# Mutating an antibody Fv against a Streptomyces NO VEIN domain protein

The starting design was an antibody Fv with loops from its heavy chain (HC) and light chain (LC) spread across the strands of its target, a Protein NO VEIN C-terminal domain-containing protein from Streptomyces. All structures and outcomes here were computed rather than measured, so real binding may differ.

Target sequence: MHRLAGAQPGDDRLGYDFLIHDGDATYLYEVKASIGNSGEFDLGASEVRRASHLKLDETYFIVYVSHVFDRSRRAITVLPNPFAEPELAGYQLISTQMRLRFNLD

Starting Fv: VH: EVQLVQSGAEVKKPGSSVKVSCKASGGSFRTSLFSWVRQAPGQGLEWMGVILLLFDVIDYAQKFQGRVTITADESTSTAYMELSSLRSEDTAVYYCARGDFFINLFALAYWGQGTLVTVSS VL: NFMLTQPHSVSESPGKTVTISCTRSSGKIWGGFLQWYQQRPGSAPTTVIYRGSKRPSGVPDRFSGSIDSSSNSASLTISGLKTEDEADYYCQSADMRRLYLVFGGGTKLTVL

Computed backbone of the complex, before any changes:
Amino acid sequence: MHRLAGAQPGDDRLGYDFLIHDGDATYLYEVKASIGNSGEFDLGASEVRRASHLKLDETYFIVYVSHVFDRSRRAITVLPNPFAEPELAGYQLISTQMRLRFNLD
Amino acid sequence: EVQLVQSGAEVKKPGSSVKVSCKASGGSFRTSLFSWVRQAPGQGLEWMGVILLLFDVIDYAQKFQGRVTITADESTSTAYMELSSLRSEDTAVYYCARGDFFINLFALAYWGQGTLVTVSS
Amino acid sequence: NFMLTQPHSVSESPGKTVTISCTRSSGKIWGGFLQWYQQRPGSAPTTVIYRGSKRPSGVPDRFSGSIDSSSNSASLTISGLKTEDEADYYCQSADMRRLYLVFGGGTKLTVL
Repeated sequence: MHRLAGAQPGDDRLGYDFLIHDGDATYLYEVKASIGNSGEFDLGASEVRRASHLKLDETYFIVYVSHVFDRSRRAITVLPNPFAEPELAGYQLISTQMRLRFNLD
Repeated sequence: EVQLVQSGAEVKKPGSSVKVSCKASGGSFRTSLFSWVRQAPGQGLEWMGVILLLFDVIDYAQKFQGRVTITADESTSTAYMELSSLRSEDTAVYYCARGDFFINLFALAYWGQGTLVTVSS
Repeated sequence: NFMLTQPHSVSESPGKTVTISCTRSSGKIWGGFLQWYQQRPGSAPTTVIYRGSKRPSGVPDRFSGSIDSSSNSASLTISGLKTEDEADYYCQSADMRRLYLVFGGGTKLTVL
């Protein structure tokens, strides 16, 4: 029997929301919620690091939840890791963000 | 141990409704994906819809949209399927089936025993 | 929005090997969403393969599943056929975009 293990409040540095062990396999889930259904979402630095550096027994999924405030239209899309099997979902890179730092002294 | 026990067989008249229950034991009810699947005599499996309480999501097959209502009661660990405006072609065995969303994704690892619903005048 | 197509029936002798195909009509087949169920007459289905190739506890290793991306299909292979393997077999997948399950039409396996 495998227990659910997930992110705690303030645990966004892990790069995933839920971690599940099933025998020798480990599954990582990142949940992205949206008010609408655009199919767009952002990956933060920790998600990118985690999803691009998996161990051999790890699989990373994105769970996209649309219409989070409208139960009648709410739906779930389970997506493959964009750094491992991007073809399955037909991912398109729409934009990137830059965080810049300069020396104040 | 995971078990799914369904309510008993029913005989219904055309135009009426039926509500089938599925009592779950074992596992996590909140993270389970509960599906309803029917099988008419001599026919294959036909998916009707699903509920997943974790994300508060319900989805229905287009064929049943407007006639089927799937609900779940976490306090009693029971899932329900109600089919309205019954017709003779709705005569079938109705199954509830379950998998843990995070472990099984869309695999229906556990099945109830089935509930025969007969629609006749 | 897609269909899963299986042969209506297959047959083979005890001790031999049979393969049952499941072809996805549109969109790429993915083993992570692909299951096989066995159903004996009068009984509820039981899972023999999940996530393309994994066996639940208690399912003998003579049952195996595979994915062929070039033909956009999955296969259930049963080696060392036994008479108790005679049953209906269904493949099942899901629409990636929704909680929307799709079953194949089913295959009747006869062991002669």

Numbering runs sequentially along each chain and follows no antibody scheme. HC F55, F101 and F102 covered a hydrophobic surface that included target F18, I20, Y29, V31, V63, V65, I76 and V78. HC D56 formed salt bridges with target R71 and R74. LC W30 lay against target F61, P80 and L88, LC R51 hydrogen-bonded to target Y27 and Y29, and LC M96 paired backbone to backbone with target V78. Each step mutated the parent sequence, meaning the best design up to that point.

## 1. HC I58Y

With HC I58Y, computed binding went up. The isoleucine in CDR-H2 had only grazed target R74, whereas tyrosine packed against target R71, probably because a flat ring offers a good surface for an arginine to lie on. Elsewhere, HC I103 gained contact with target D22, and HC F55 lost its backbone hydrogen bond to target R74. The mutation was carried forward.

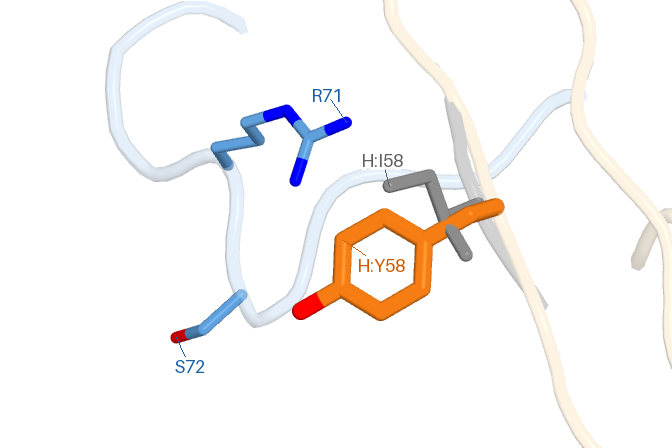
HC I58Y beside target R71 and S72, with the old side chain in gray, the new one in orange and target residues in blue. Throughout, dashed lines are the polar contacts of just the one model drawn; a bond that most other predictions lack is treated as absent in the text.

## 2. HC Y58F/LC R51Y

HC Y58F/LC R51Y sharply reduced predicted binding. In the parent sequence, HC Y58 rested on target R71, while LC R51 hydrogen-bonded to target Y27 and Y29 and touched F61. The mutant could not be placed reliably. A rigid tyrosine may have been unable to reproduce the arginine's bonds, but the missing HC hydroxyl could also have mattered. Neither mutation was kept.

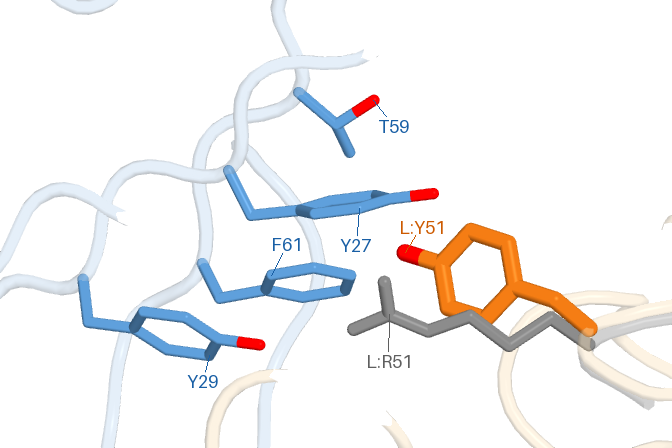
LC R51Y with target Y27, Y29, T59 and F61.

## 3. HC D56P/LC K28R

After HC D56P/LC K28R, computed binding went far down, and the pair was dropped. HC D56 had held target R71 and R74 through salt bridges, with a backbone hydrogen bond to R74, and LC K28 had touched target L88. No trustworthy binding mode emerged. Proline was the likelier culprit, since it removes the charge and constrains the backbone, but it was not tested alone.

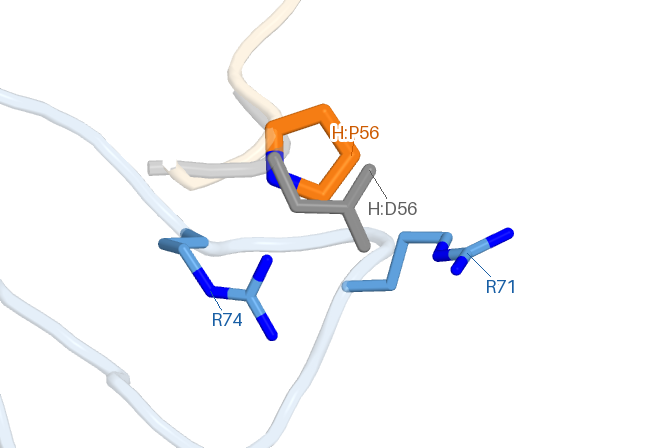
HC D56P with target R71 and R74.

## 4. HC V57I/LC L99Y

The combination HC V57I/LC L99Y greatly reduced predicted binding and was discarded. Both original residues had leaned on target I76, and HC V57 also met target R74. Enlarging both may have crowded that strand, although the mutant's position was too uncertain to confirm this.

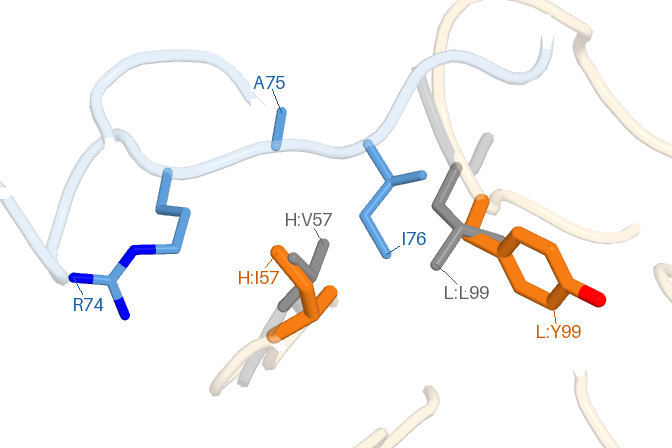
HC V57I/LC L99Y around target R74, A75 and I76.

## 5. HC F101W/LC F33M

For HC F101W/LC F33M, computed binding went down. HC F101 had sat among target V63, I76 and V78, with LC F33 also against V78. Tryptophan may have been too bulky for this patch, or methionine a poor substitute for a ring. Without a dependable model of the complex, the cause stayed open, and the parent sequence stood.

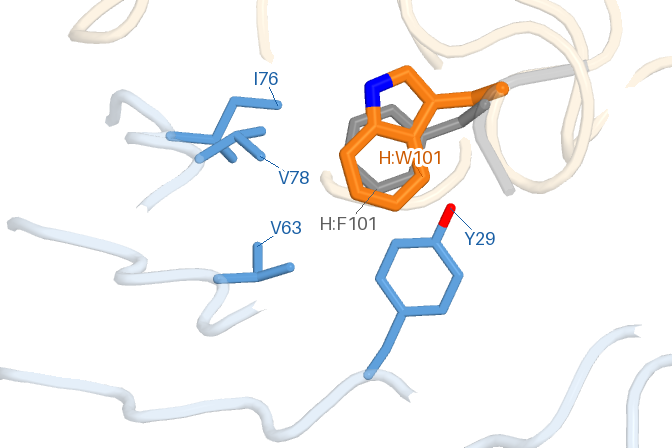
HC F101W with target Y29, V63, I76 and V78.

## 6. LC K28S/K54R

LC K28S/K54R improved predicted binding. In CDR-L2, K54 had hardly reached target A25 and Y27. Arginine formed salt bridges with target D22 and D24 and hydrogen-bonded to the D22 backbone, suggesting that its broad guanidinium group suited this acidic turn. That apparently outweighed LC S28 giving up most contact with target L88 and LC R51 losing its hydrogen bond to target Y27. Both mutations joined the parent sequence.

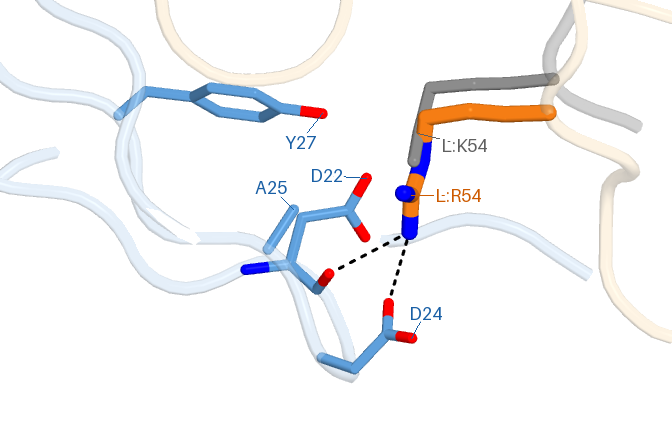
LC K54R with target D22, D24, A25 and Y27.

## 7. HC I103R/LC D95P

Computed binding went up with HC I103R/LC D95P, and both were kept. The CDR-H3 isoleucine had simply rested on target D22. Arginine packed along target I20 and D22, made a salt bridge with D22 and hydrogen-bonded to the H21 backbone. HC F55 also regained its backbone bond to target R74, and LC R97 settled against target T77. LC position 95 had no lasting target contact before or after, so any contribution from proline was presumably indirect, perhaps through the shape of CDR-L3.

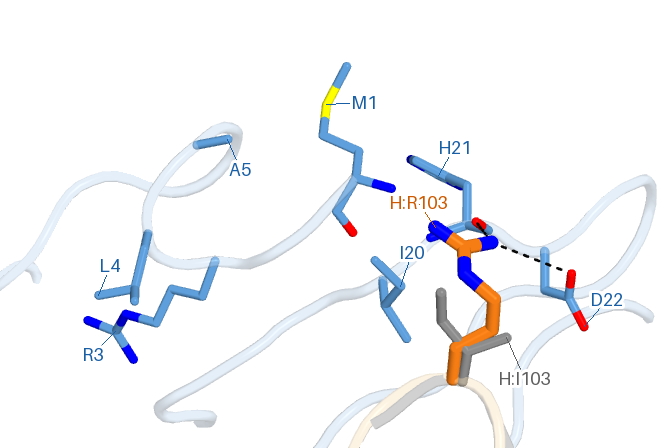
HC I103R with target I20, H21, D22 and nearby N-terminal residues.

## 8. HC R103G

HC R103G sent computed binding steeply down and was rejected. Glycine only brushed target R3, I20 and D22, losing the arginine's packing, salt bridge and hydrogen bond. LC R51 recovered its bond to target Y27 but left F61, and LC R97 stopped packing on target T77. This single mutation showed how much the prediction depended on HC R103, though extra loop flexibility may have added to the loss.

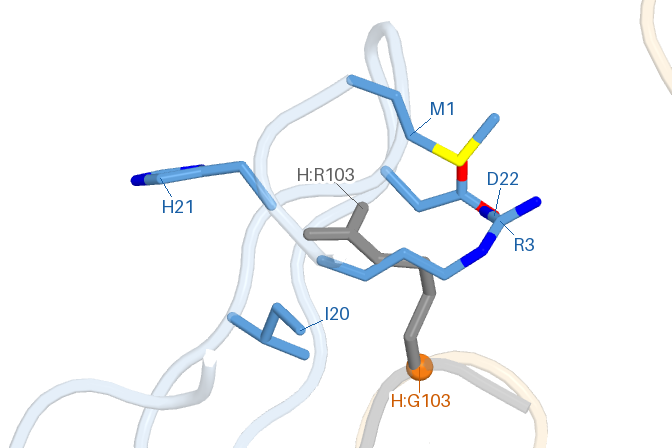
HC R103G with target M1, R3, I20, H21 and D22.

## 9. HC T31L/F55L

With HC T31L/F55L, predicted binding was much reduced. HC L31 made firmer contact with target L4 than threonine had. HC L55, however, kept only target V65 and the backbone bond to R74, whereas phenylalanine had also covered V31, V63 and I76. HC F101 lost target V63 too. Leucine was probably too small to span this broad hydrophobic patch, and the pair was set aside.

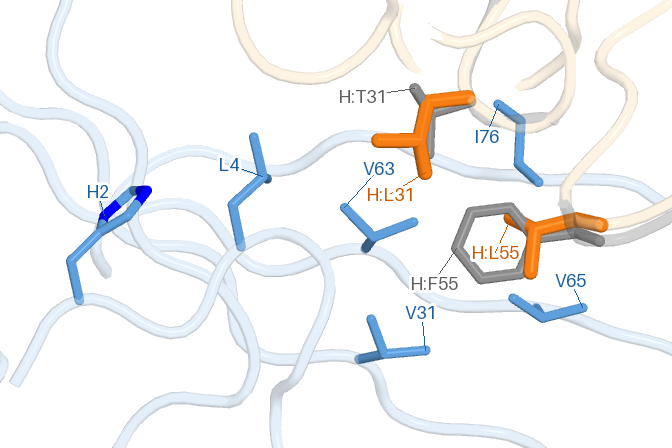
HC T31L/F55L with target H2, L4, V31, V63, V65 and I76.

## 10. HC F102S/R103K

HC F102S/R103K strongly reduced predicted binding and was not retained. Serine preserved the backbone hydrogen bond to target Y29 and contact with I20, but lost the ring's packing on F18 and Y29. Lysine, despite its charge, touched target I20 without engaging D22 or H21. Losses spread to the LC R54 salt bridge with target D24 and to the contacts of HC V57 and LC R98 with target I76. Either mutation could have driven the decline.

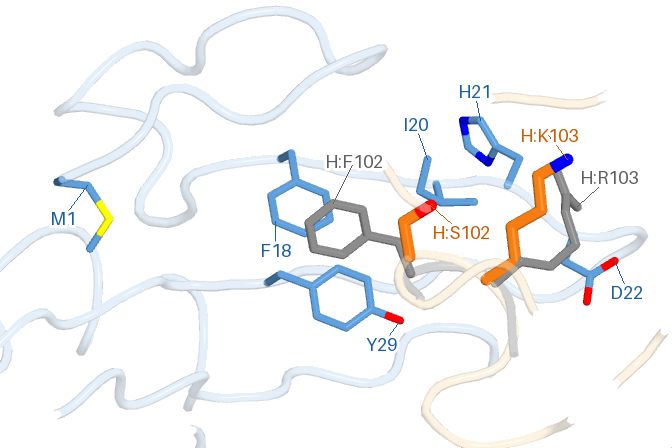
HC F102S/R103K with target F18, I20, H21, D22 and Y29.

## 11. HC R103T/LC R54K

Computed binding went down after HC R103T/LC R54K, so both arginines stayed. Threonine still touched target D22, but without the salt bridge or the bond to H21. LC K54 only skimmed target A25 and Y27, much as it had originally, leaving the acidic turn unpaired. Hydrogen bonds from HC F55 to target R74 and from LC R51 to target Y29 also disappeared.

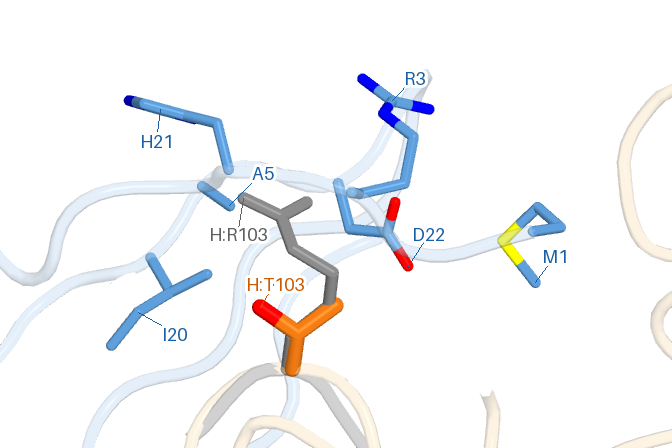
HC R103T with target I20, H21, D22 and nearby N-terminal residues.

## 12. HC R103Y/LC R97Y

HC R103Y/LC R97Y reduced predicted binding by a wide margin, and neither was kept. HC Y103 reached target I20 but replaced none of the arginine's polar bonds. LC Y97 retained the backbone hydrogen bond to target T77 without packing there, and neighboring LC R98 lost its backbone pairing with target I76. The result fitted a need to engage target D22, though the CDR-L3 disturbance may have contributed.

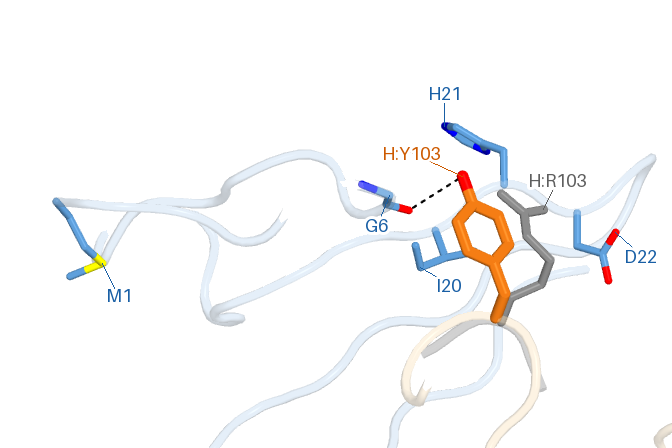
HC R103Y with target M1, G6, I20, H21 and D22.

## 13. HC F55S/F102Y

With HC F55S/F102Y, computed binding went down heavily, and the parent sequence was retained. HC F55 had covered target V31, V63, V65 and I76, while HC F102 lay on target F18, I20 and Y29. The mutant had no well-defined placement. Replacing the first ring with a small polar group was a plausible cause, in line with step 9, but the tyrosine's own effect remained unknown.

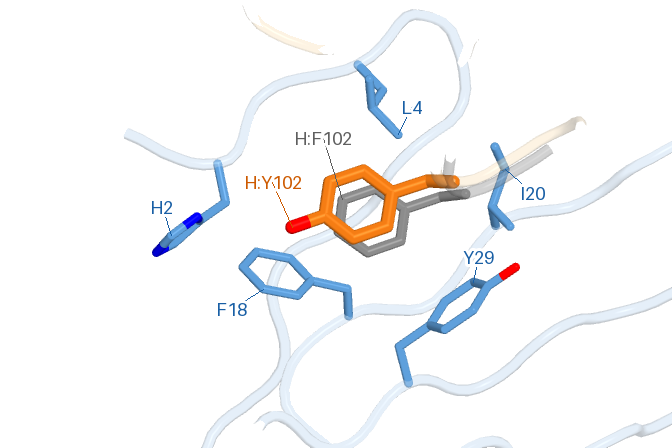
HC F102Y with target H2, L4, F18, I20 and Y29.

## 14. HC Y58T/LC R54K

Predicted binding was reduced by HC Y58T/LC R54K, which was discarded. Threonine scarcely reached target R71, where the tyrosine had packed. Lysine again failed to form the salt bridges with target D22 and D24. Although the mutations were not separated, the recurring pattern suggested that LC position 54 needed arginine's reach and geometry as well as its charge.

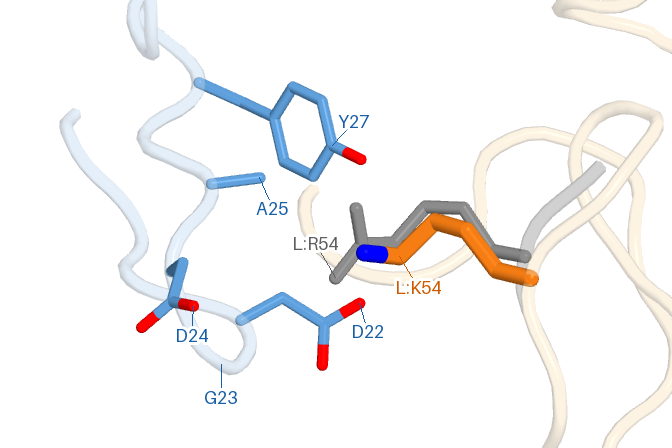
LC R54K with target D22, G23, D24, A25 and Y27.

## 15. HC N104H/LC G31K

HC N104H/LC G31K improved predicted binding, and both entered the parent sequence. Neither position, in CDR-H3 and CDR-L1 respectively, touched the target consistently before or after. Next to them, LC W30 gained contact with target V78 and HC L105 lost contact with target F61. The loops may have adjusted, but these contacts did not clearly explain the gain.

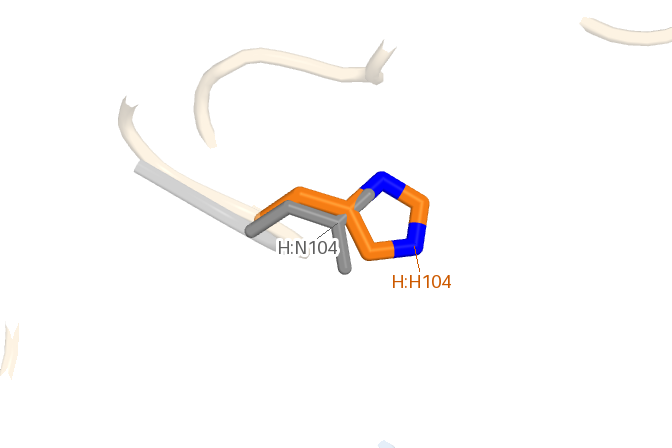
HC N104H, with no target residue near enough to be drawn.

## 16. LC F33L

LC F33L left predicted binding essentially unchanged. Leucine lost the phenylalanine's contact with target V78, while HC L105 picked up that residue and HC F106 reached target I76. Nearby hydrophobic side chains therefore seemed able to compensate. With no clear gain, the parent sequence kept phenylalanine.

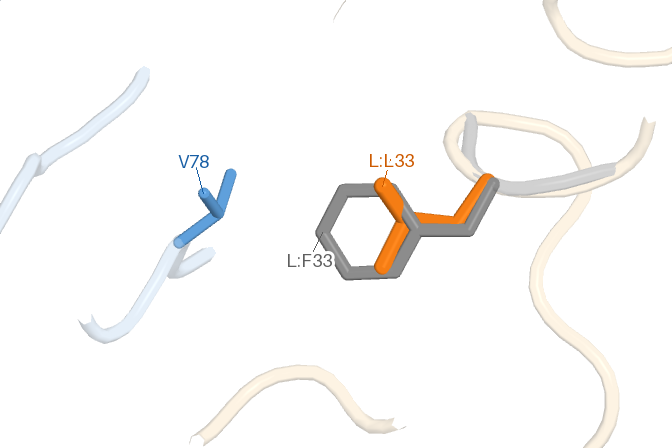
LC F33L with target V78.

## 17. HC Y58E/LC M96Y

For HC Y58E/LC M96Y, computed binding went down. Glutamate exchanged packing on target R71 for a salt bridge. LC Y96 kept the backbone pairing with target V78 and contact with P80, but shifted from L79 to L88. Despite some new packing elsewhere, backbone bonds from HC F55 to target R74 and from LC R98 to target I76 were lost. The added charge pair apparently could not offset the other changes, and both mutations were dropped.

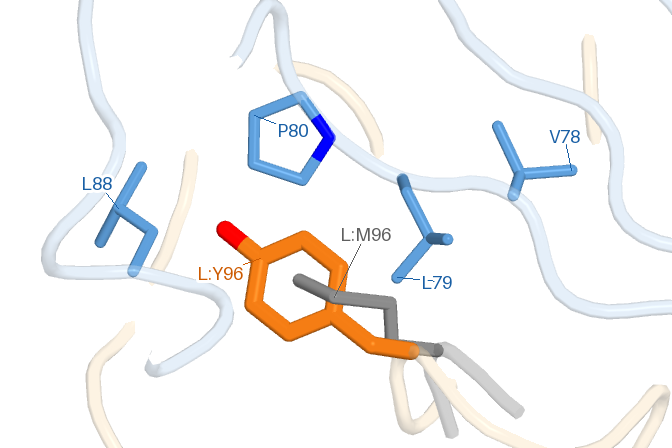
LC M96Y with target V78, L79, P80 and L88.

## 18. HC F101T

HC F101T reduced predicted binding and was not adopted. Phenylalanine had bridged target V63, I76 and V78, whereas threonine made no persistent contact. HC F55 also lost target V63, and HC F102 lost target I20, suggesting that the ring helped position the other aromatics as well as covering its own patch.

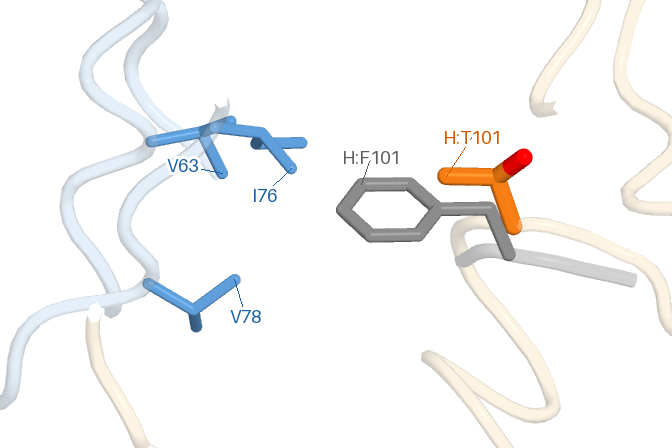
HC F101T with target V63, I76 and V78.

## The final design and what the predictions favored

The best design came from step 15 and carried HC I58Y/I103R/N104H and LC K28S/G31K/K54R/D95P. Its predicted binding was greatly improved over the start, and its interface was modelled with confidence.

Final Fv: VH: EVQLVQSGAEVKKPGSSVKVSCKASGGSFRTSLFSWVRQAPGQGLEWMGVILLLFDVYDYAQKFQGRVTITADESTSTAYMELSSLRSEDTAVYYCARGDFFRHLFALAYWGQGTLVTVSS VL: NFMLTQPHSVSESPGKTVTISCTRSSGSIWKGFLQWYQQRPGSAPTTVIYRGSRRPSGVPDRFSGSIDSSSNSASLTISGLKTEDEADYYCQSAPMRRLYLVFGGGTKLTVL

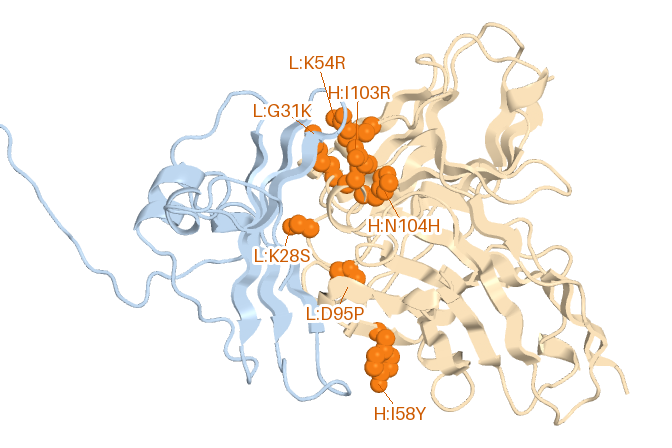
The final complex, with the target in pale blue, the binder in pale orange and side chains that differ from the start as orange spheres.

The predictions favored an aromatic center with charged edges. Phenylalanines at HC 55, 101 and 102 covered the target's hydrophobic strands. At one edge, HC D56 paired with target R71 and R74, supported by tyrosine at HC 58. At the other, arginines at HC 103 and LC 54 engaged the target's acidic D22 to D24 turn. LC residues 96 to 98 added backbone hydrogen bonds along target I76 to V78, while LC 33 tolerated a smaller hydrophobic residue.

Designs fared worse in the predictions when they shrank the central rings, replaced either of those arginines (even with lysine), or put proline at HC 56. The same held for designs with tyrosine at LC 51 or bulkier side chains around target I76. Most of those mutations came in pairs, so the firmest single-position evidence was for keeping phenylalanine at HC 101 and arginine at HC 103.